Researcher: The target is a DUF4252 domain-containing protein from Bacteroidota: MKIKRKILLATILCCFTAMLSRAQNELSIQEVFTQYGKQRGVIMVELRGESFDDYEFSLFKSITVKDNAKAVDFIRQCIEKDRQNAKKIKEVTVNGVVQSVFLELPKHGKVSRVILFNEYTKLPSKVTLVYIESETESDDILKVILKKK

The starting 65-residue minibinder is: QKISKRAKKKIIAVIHIGIWIAKSIKFKLENGEEVDIDFKDEDNIKIKIGGKEYSEDEFEKLVNQ

The predicted pose of the binder on its target:
Amino acid sequence: MKIKRKILLATILCCFTAMLSRAQNELSIQEVFTQYGKQRGVIMVELRGESFDDYEFSLFKSITVKDNAKAVDFIRQCIEKDRQNAKKIKEVTVNGVVQSVFLELPKHGKVSRVILFNEYTKLPSKVTLVYIESETESDDILKVILKKK
Amino acid sequence: QKISKRAKKKIIAVIHIGIWIAKSIKFKLENGEEVDIDFKDEDNIKIKIGGKEYSEDEFEKLVNQ
Repeated sequence: MKIKRKILLATILCCFTAMLSRAQNELSIQEVFTQYGKQRGVIMVELRGESFDDYEFSLFKSITVKDNAKAVDFIRQCIEKDRQNAKKIKEVTVNGVVQSVFLELPKHGKVSRVILFNEYTKLPSKVTLVYIESETESDDILKVILKKK
Repeated sequence: QKISKRAKKKIIAVIHIGIWIAKSIKFKLENGEEVDIDFKDEDNIKIKIGGKEYSEDEFEKLVNQ
């Protein structure tokens, strides 16, 4: 068997995956999960292909941080970077501080991408960042969020 | 009753999205147990699983073990 055929096939596959990876521009908020996801006291969840009742996700990622101003500042900076490419933005601001954010990002293929940020009102301070991918055009979660906010 | 690691993650996910979309959510786990989550007060979220009630903080402790 000639090793050149295996190398050629592997090269072609690597080129396809590299092209797909480049087309899926990395969101800044992904660094939040990387830097804070394993810290003590942090609740991090990653689920794929999950659903509850009427809502389906191809990817669900969330992180909750409690009483950590440095992490909150970093999360807010990442949101501001990703905000620049958002299709739809909804915010609630209290006393000049953004308390909640909904960002709908441009679709990547059939994949809808959504970022949610919320700061709880109780003390000590607690924030939650959610990232959702959904592969359907009729994302009922986006419709519900858009109606309520 | 022992709550599986997968069920714990799903309940956390529902809590995090539920504050955006509903005042309460009901669903069933894979083992048939019903979960009822009340989001009426963001600072006092209540999770009922098979008749046992947890606060959000109590449930998070189960997740972190």

What is the site like?

Modeller: The binder's first helix lies across the target's strands, meeting hydrophobic F52, F60, F102 and L116 and polar S62 and T64. A binder loop and second helix bring acidic side chains toward target K66, K122 and K126. Every structure and binding effect here is a prediction from modelled interfaces, not a measurement.

Researcher: What does I19F+E60D do to the binder?

Modeller: Predicted binding is about unchanged, so the starting design remains the current lead. F19 reaches target S100 and N118, where isoleucine only grazed N118. The shorter D60 loses target I43 and the salt bridges to K66 and K126, and the pose shifts. Gains and losses may cancel.

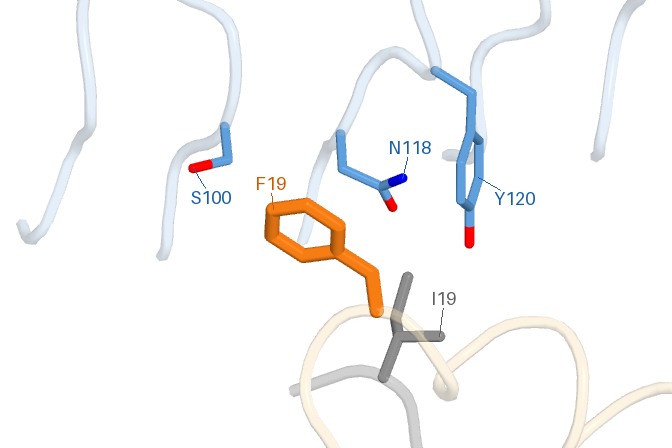
I19F beside target S100, N118 and Y120, with the old side chain gray, the new one orange and target residues blue. In every panel, a dashed line is a polar contact in that particular model; a bond that most other predictions lack is treated as absent in the text.

Researcher: And V14Y+W20F?

Modeller: This pair is predicted to bind more tightly and becomes the current lead. Y14 keeps valine's contact with target F52. F20 retains target F102 and L116, trading tryptophan's S100, V101 and I145 for F117, N118 and V130. The smaller ring may seat better, though either change could be responsible.

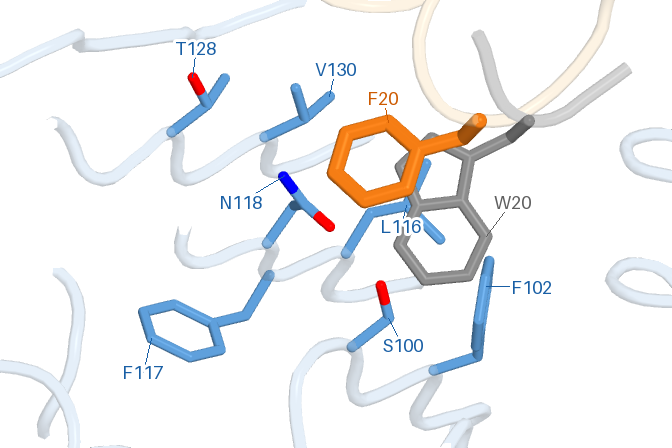
W20F among target F102, L116, F117, N118 and V130.

Researcher: What about A13V+Y14W?

Modeller: It is predicted to bind far worse than the current lead. V13 touches target F60 as alanine did, but W14 leaves F52 for Y55 and K148, and binder F20 loses target F102. The added bulk may unsettle the helix.

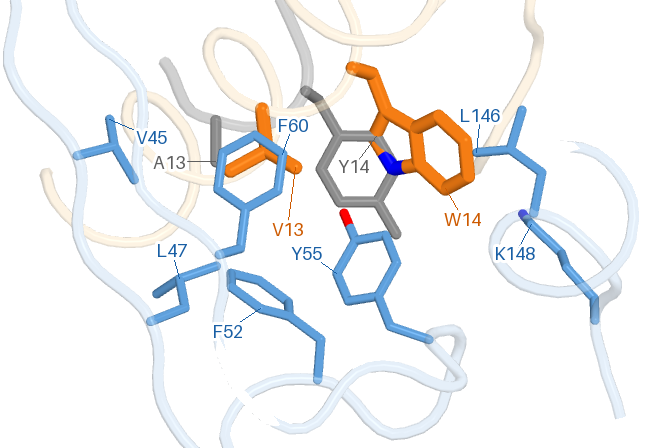
A13V and Y14W near target F52, Y55, F60 and K148.

Researcher: How does R6I+F20M fare?

Modeller: It underperforms in silico. Isoleucine cannot keep R6's salt bridge to target E50. M20 retains target L116, F117 and N118 and adds T128, but loses F102 and V130. A flexible chain may fill this patch less well than a ring.

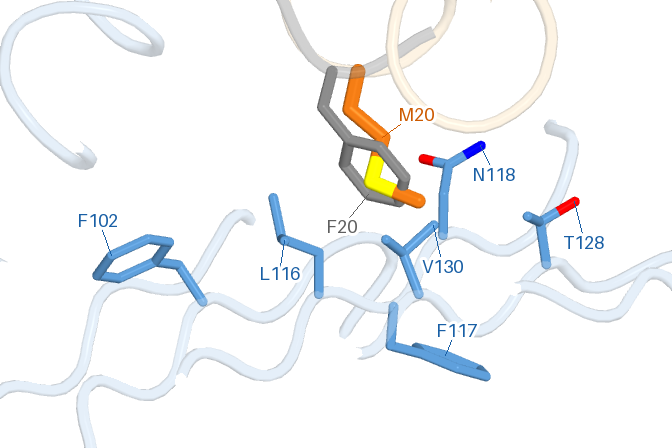
F20M with target F102, L116, T128 and V130.

Researcher: And Y14W+F20L?

Modeller: Weaker binding is predicted. W14 stays against target F52 and adds D53, whereas L20 keeps only L116 and N118 of phenylalanine's partners. That again suggests a preference for a ring at binder position 20, although leucine is not tested alone.

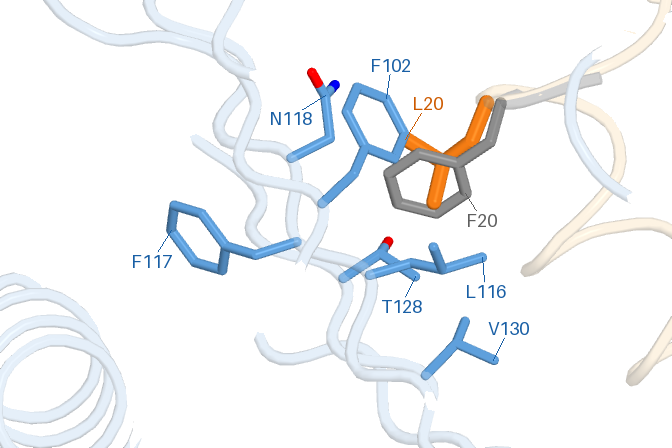
F20L with target F102, L116, F117 and N118.

Researcher: What happens with D43K+E60N?

Modeller: The prediction hardly moves, and the current lead stays. Binder K43 still touches target Y120 but gives up aspartate's hydrogen bond to it and the salt bridge to K122. Binder N60 keeps target I43 without the K66 bridge. These charge pairs appear dispensable, perhaps because water competes for them.

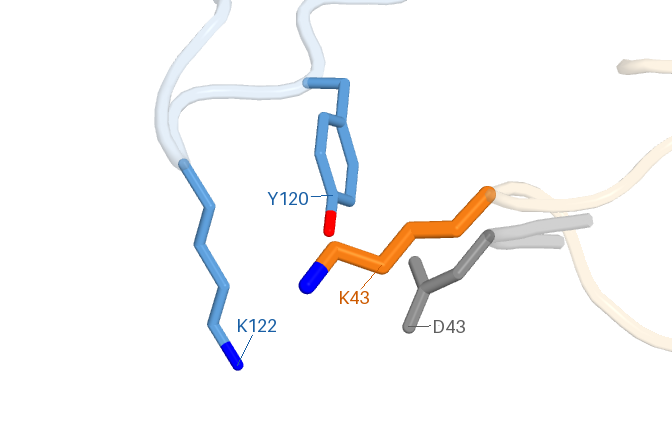
D43K beside target Y120 and K122.

Researcher: What of A13F+I21L?

Modeller: The pair is computed to be unfavorable. F13 spreads from target F60 to F52, Y55 and F57, while L21 keeps I145 and trades K148 and K149 for Y55. The pose shifts, and binder H16 loses its hydrogen bond to target T64. The ring may gain its contacts by displacing the helix.

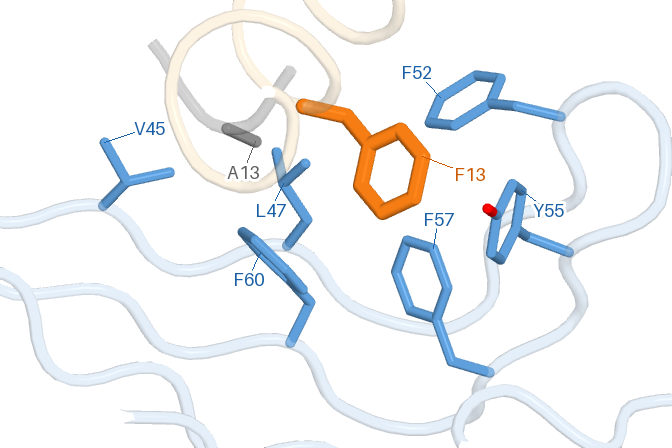
A13F among target F52, Y55, F57 and F60.

Researcher: And I19K+F20P?

Modeller: It is predicted to impair binding. K19 leaves target N118 and T128 for Y120, and P20 retains only N118. Proline removes the aromatic surface and lacks the backbone NH that helices use, so both packing and helix shape could suffer.

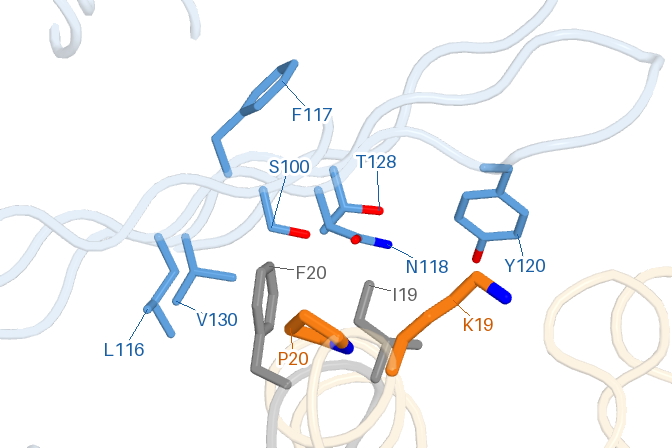
F20P and I19K near target L116, N118, Y120 and T128.

Researcher: How about I21Y+N64Q?

Modeller: It outperforms the current lead in silico and takes its place. Y21, in the loop after the first helix, rests against target L146 and K147 instead of I145, K148 and K149. The longer binder Q64 settles onto target I43, which asparagine only brushed. Either could help, even as binder F20 loses target V130.

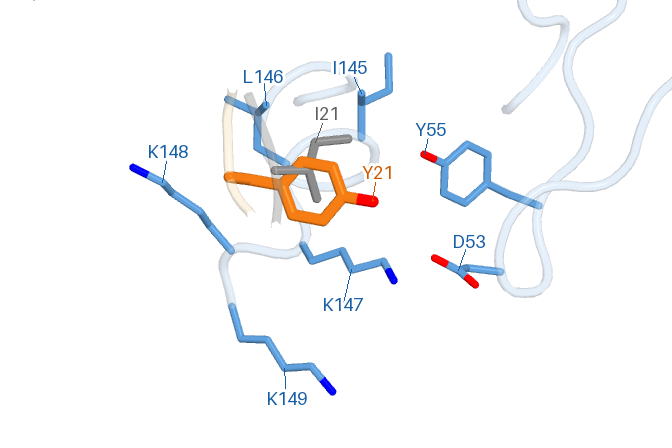
I21Y beside target I145, L146, K147, K148 and K149.

Researcher: What does K9M+H16F give?

Modeller: Much weaker predicted binding, with no reliable placement of the binder, so new contacts cannot be read. Previously, K9 lay against target L47, and H16 hydrogen-bonded to S62 and T64. Phenylalanine cannot supply those bonds, a plausible but unisolated cause.

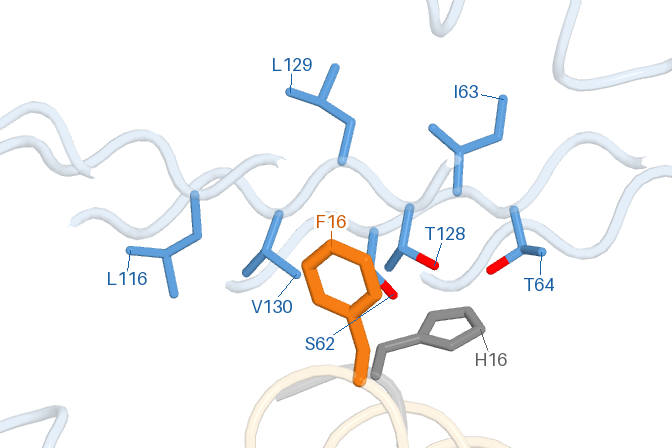
H16F, with the variant laid onto the earlier design's pose, near target S62, T64 and T128.

Researcher: And H16Q+K40S?

Modeller: This is predicted to bind far worse. Q16 preserves the hydrogen bonds to target S62 and T64 and still touches T128, but loses histidine's packing against S62 and I63. Neither residue at binder position 40 makes a lasting target contact. I infer that histidine's flat ring matters alongside its polarity, though K40S could act indirectly.

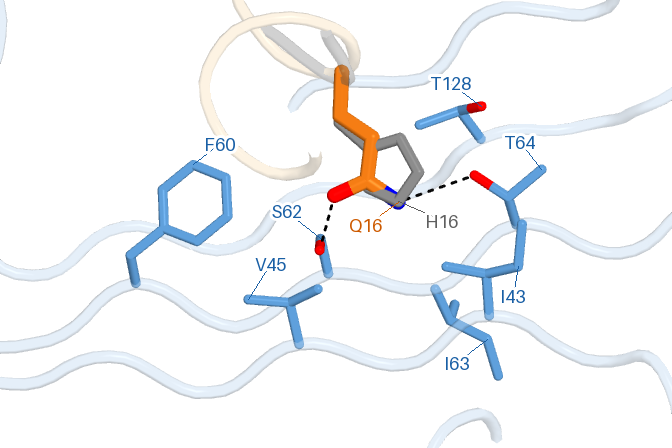
H16Q with target S62, I63, T64 and T128.

Researcher: What about A13M+E56L?

Modeller: It comes out roughly level in silico, leaving the current lead in place. M13 adds target L47, E50 and F57 to alanine's F52 and F60, while L56 forfeits the salt bridge to K126. Flexible methionine seems to be accommodated, but the pair brings no net gain.

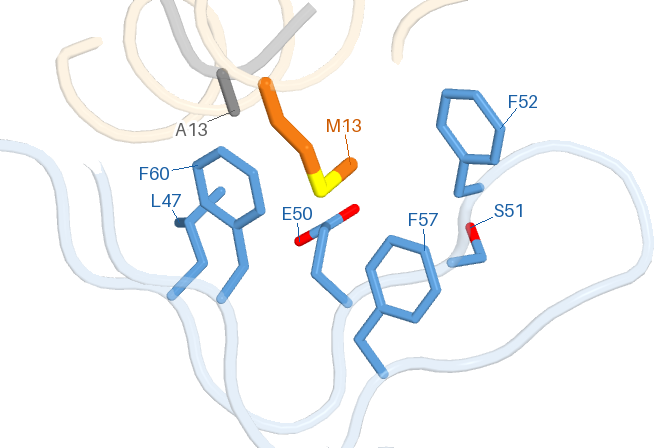
A13M among target L47, E50, F52, F57 and F60.

Researcher: How does K10F+I12F do?

Modeller: It is computed to be strongly unfavorable. F10 lies against target L47 and E50, which lysine only skimmed. F12 keeps target I43 but loses V45, and binder F20 loses target F102. The rings may disturb how the helix sits.

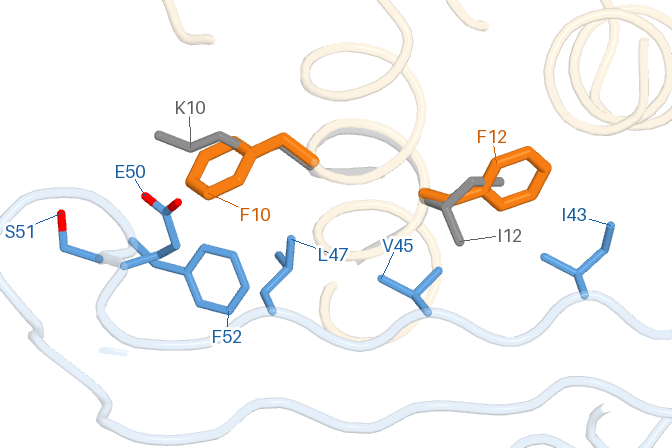
K10F and I12F near target I43, V45, L47 and E50.

Researcher: And A13Y+Y14L?

Modeller: The model predicts weaker binding. Y13 adds target L47 and F57, but L14 loses tyrosine's contact with F52 and its hydrogen bond to the D53 backbone. Binder F20 also slips off target F102. Crowding at 13 or the missing tyrosine at 14 could explain it.

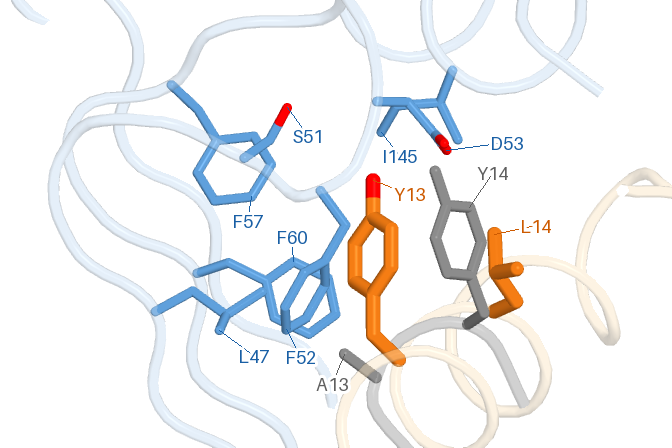
A13Y and Y14L near target L47, F52, D53, F57 and F60.

Researcher: What follows from K9R+I17M?

Modeller: It underperforms the current lead in silico. R9 adds target V45 to L47, and M17 keeps F60 while exchanging F57 for F52 and I145. Those contacts don't explain the decline, though binder H16 loses target I63 and F20 loses F102.

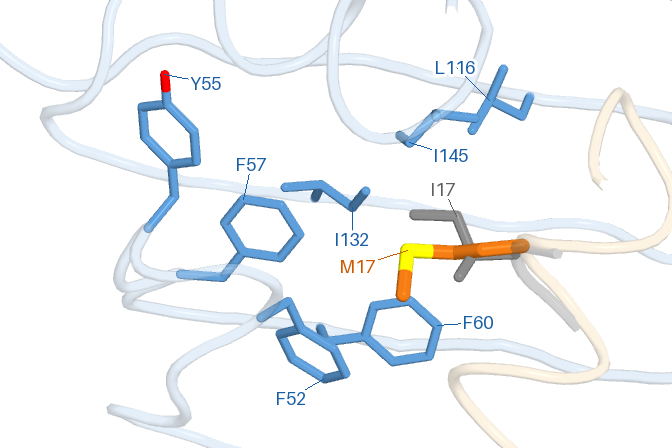
I17M among target F52, F57, F60 and I145.

Researcher: And K10Q+A13V?

Modeller: Binding is predicted to be worse. Q10 gains target F52, and V13 keeps alanine's F52 and F60, but binder K9, H16 and I19 lose target L47, I63 and N118, respectively. Valine branches close to the backbone and suits helices less well than alanine, which may contribute.

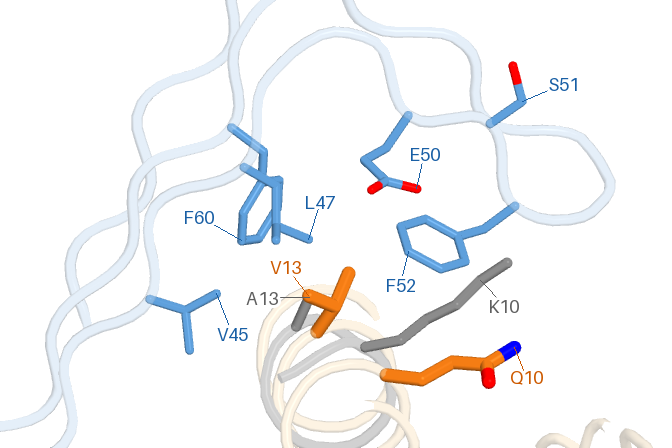
A13V and K10Q near target L47, F52 and F60.

Researcher: What about A13L+E56R?

Modeller: It is predicted to bind far more weakly. L13 touches the same target F52 and F60, but the pose shifts. R56 loses the salt bridge to target K126 and has no stable partner. Since E56L also loses that bridge within a neutral pair, charge repulsion or leucine's fit at 13 seems the likelier cause.

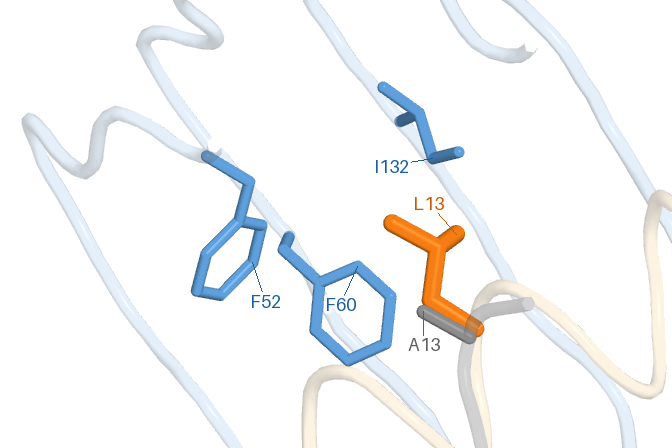
A13L, with the old binder laid onto the new pose, near target F52, F60 and I132.

Researcher: And K10Y+Y14F?

Modeller: It underperforms by a wide margin in silico. Y10 gains target F52 and a hydrogen bond to E50. F14 keeps F52 but lacks the hydroxyl, and the bond to the D53 backbone disappears. Binder A13, I17 and F20 lose target F52, F60 and F102, respectively, suggesting a less well seated helix.

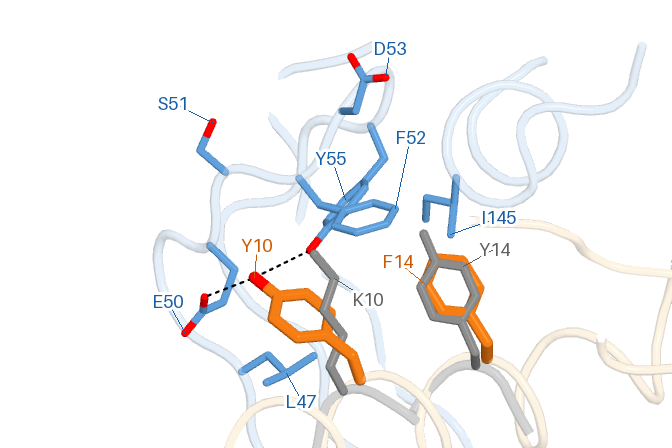
K10Y and Y14F near target E50, F52 and D53.

Researcher: Which design comes out best?

Modeller: The one carrying V14Y+W20F+I21Y+N64Q. It is predicted to bind far better than the start, with a confidently modelled interface: QKISKRAKKKIIAYIHIGIFYAKSIKFKLENGEEVDIDFKDEDNIKIKIGGKEYSEDEFEKLVQQ

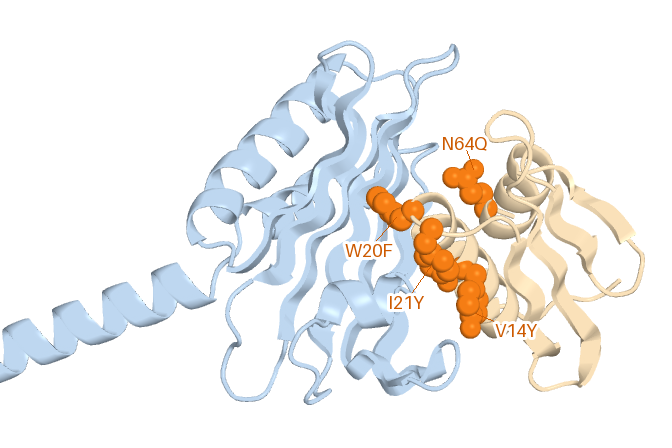
The final complex, with the target pale blue, the binder pale orange and side chains differing from the start as orange spheres.

Researcher: What does this target want from a binder?

Modeller: The predictions favor a closely seated first helix, though the paired changes leave individual roles inferred. They favor phenylalanine at binder position 20 against target F102 and L116, histidine at 16 for both packing and hydrogen bonds around S62 and T64, and tyrosine at 14 beside F52 and D53. Binder I12 and I17 supply hydrophobic contacts, while Y21 and Q64 together extend the interface at its edges.

At binder position 13, alanine suffices and methionine appears tolerated. The predictions argue against branched or aromatic side chains there, rings at 10, and non-aromatic residues at 20. The salt bridges from binder positions 43, 56 and 60 look individually expendable, although arginine at 56 warrants caution. Extra contacts tend not to pay when the helix loses its existing ones.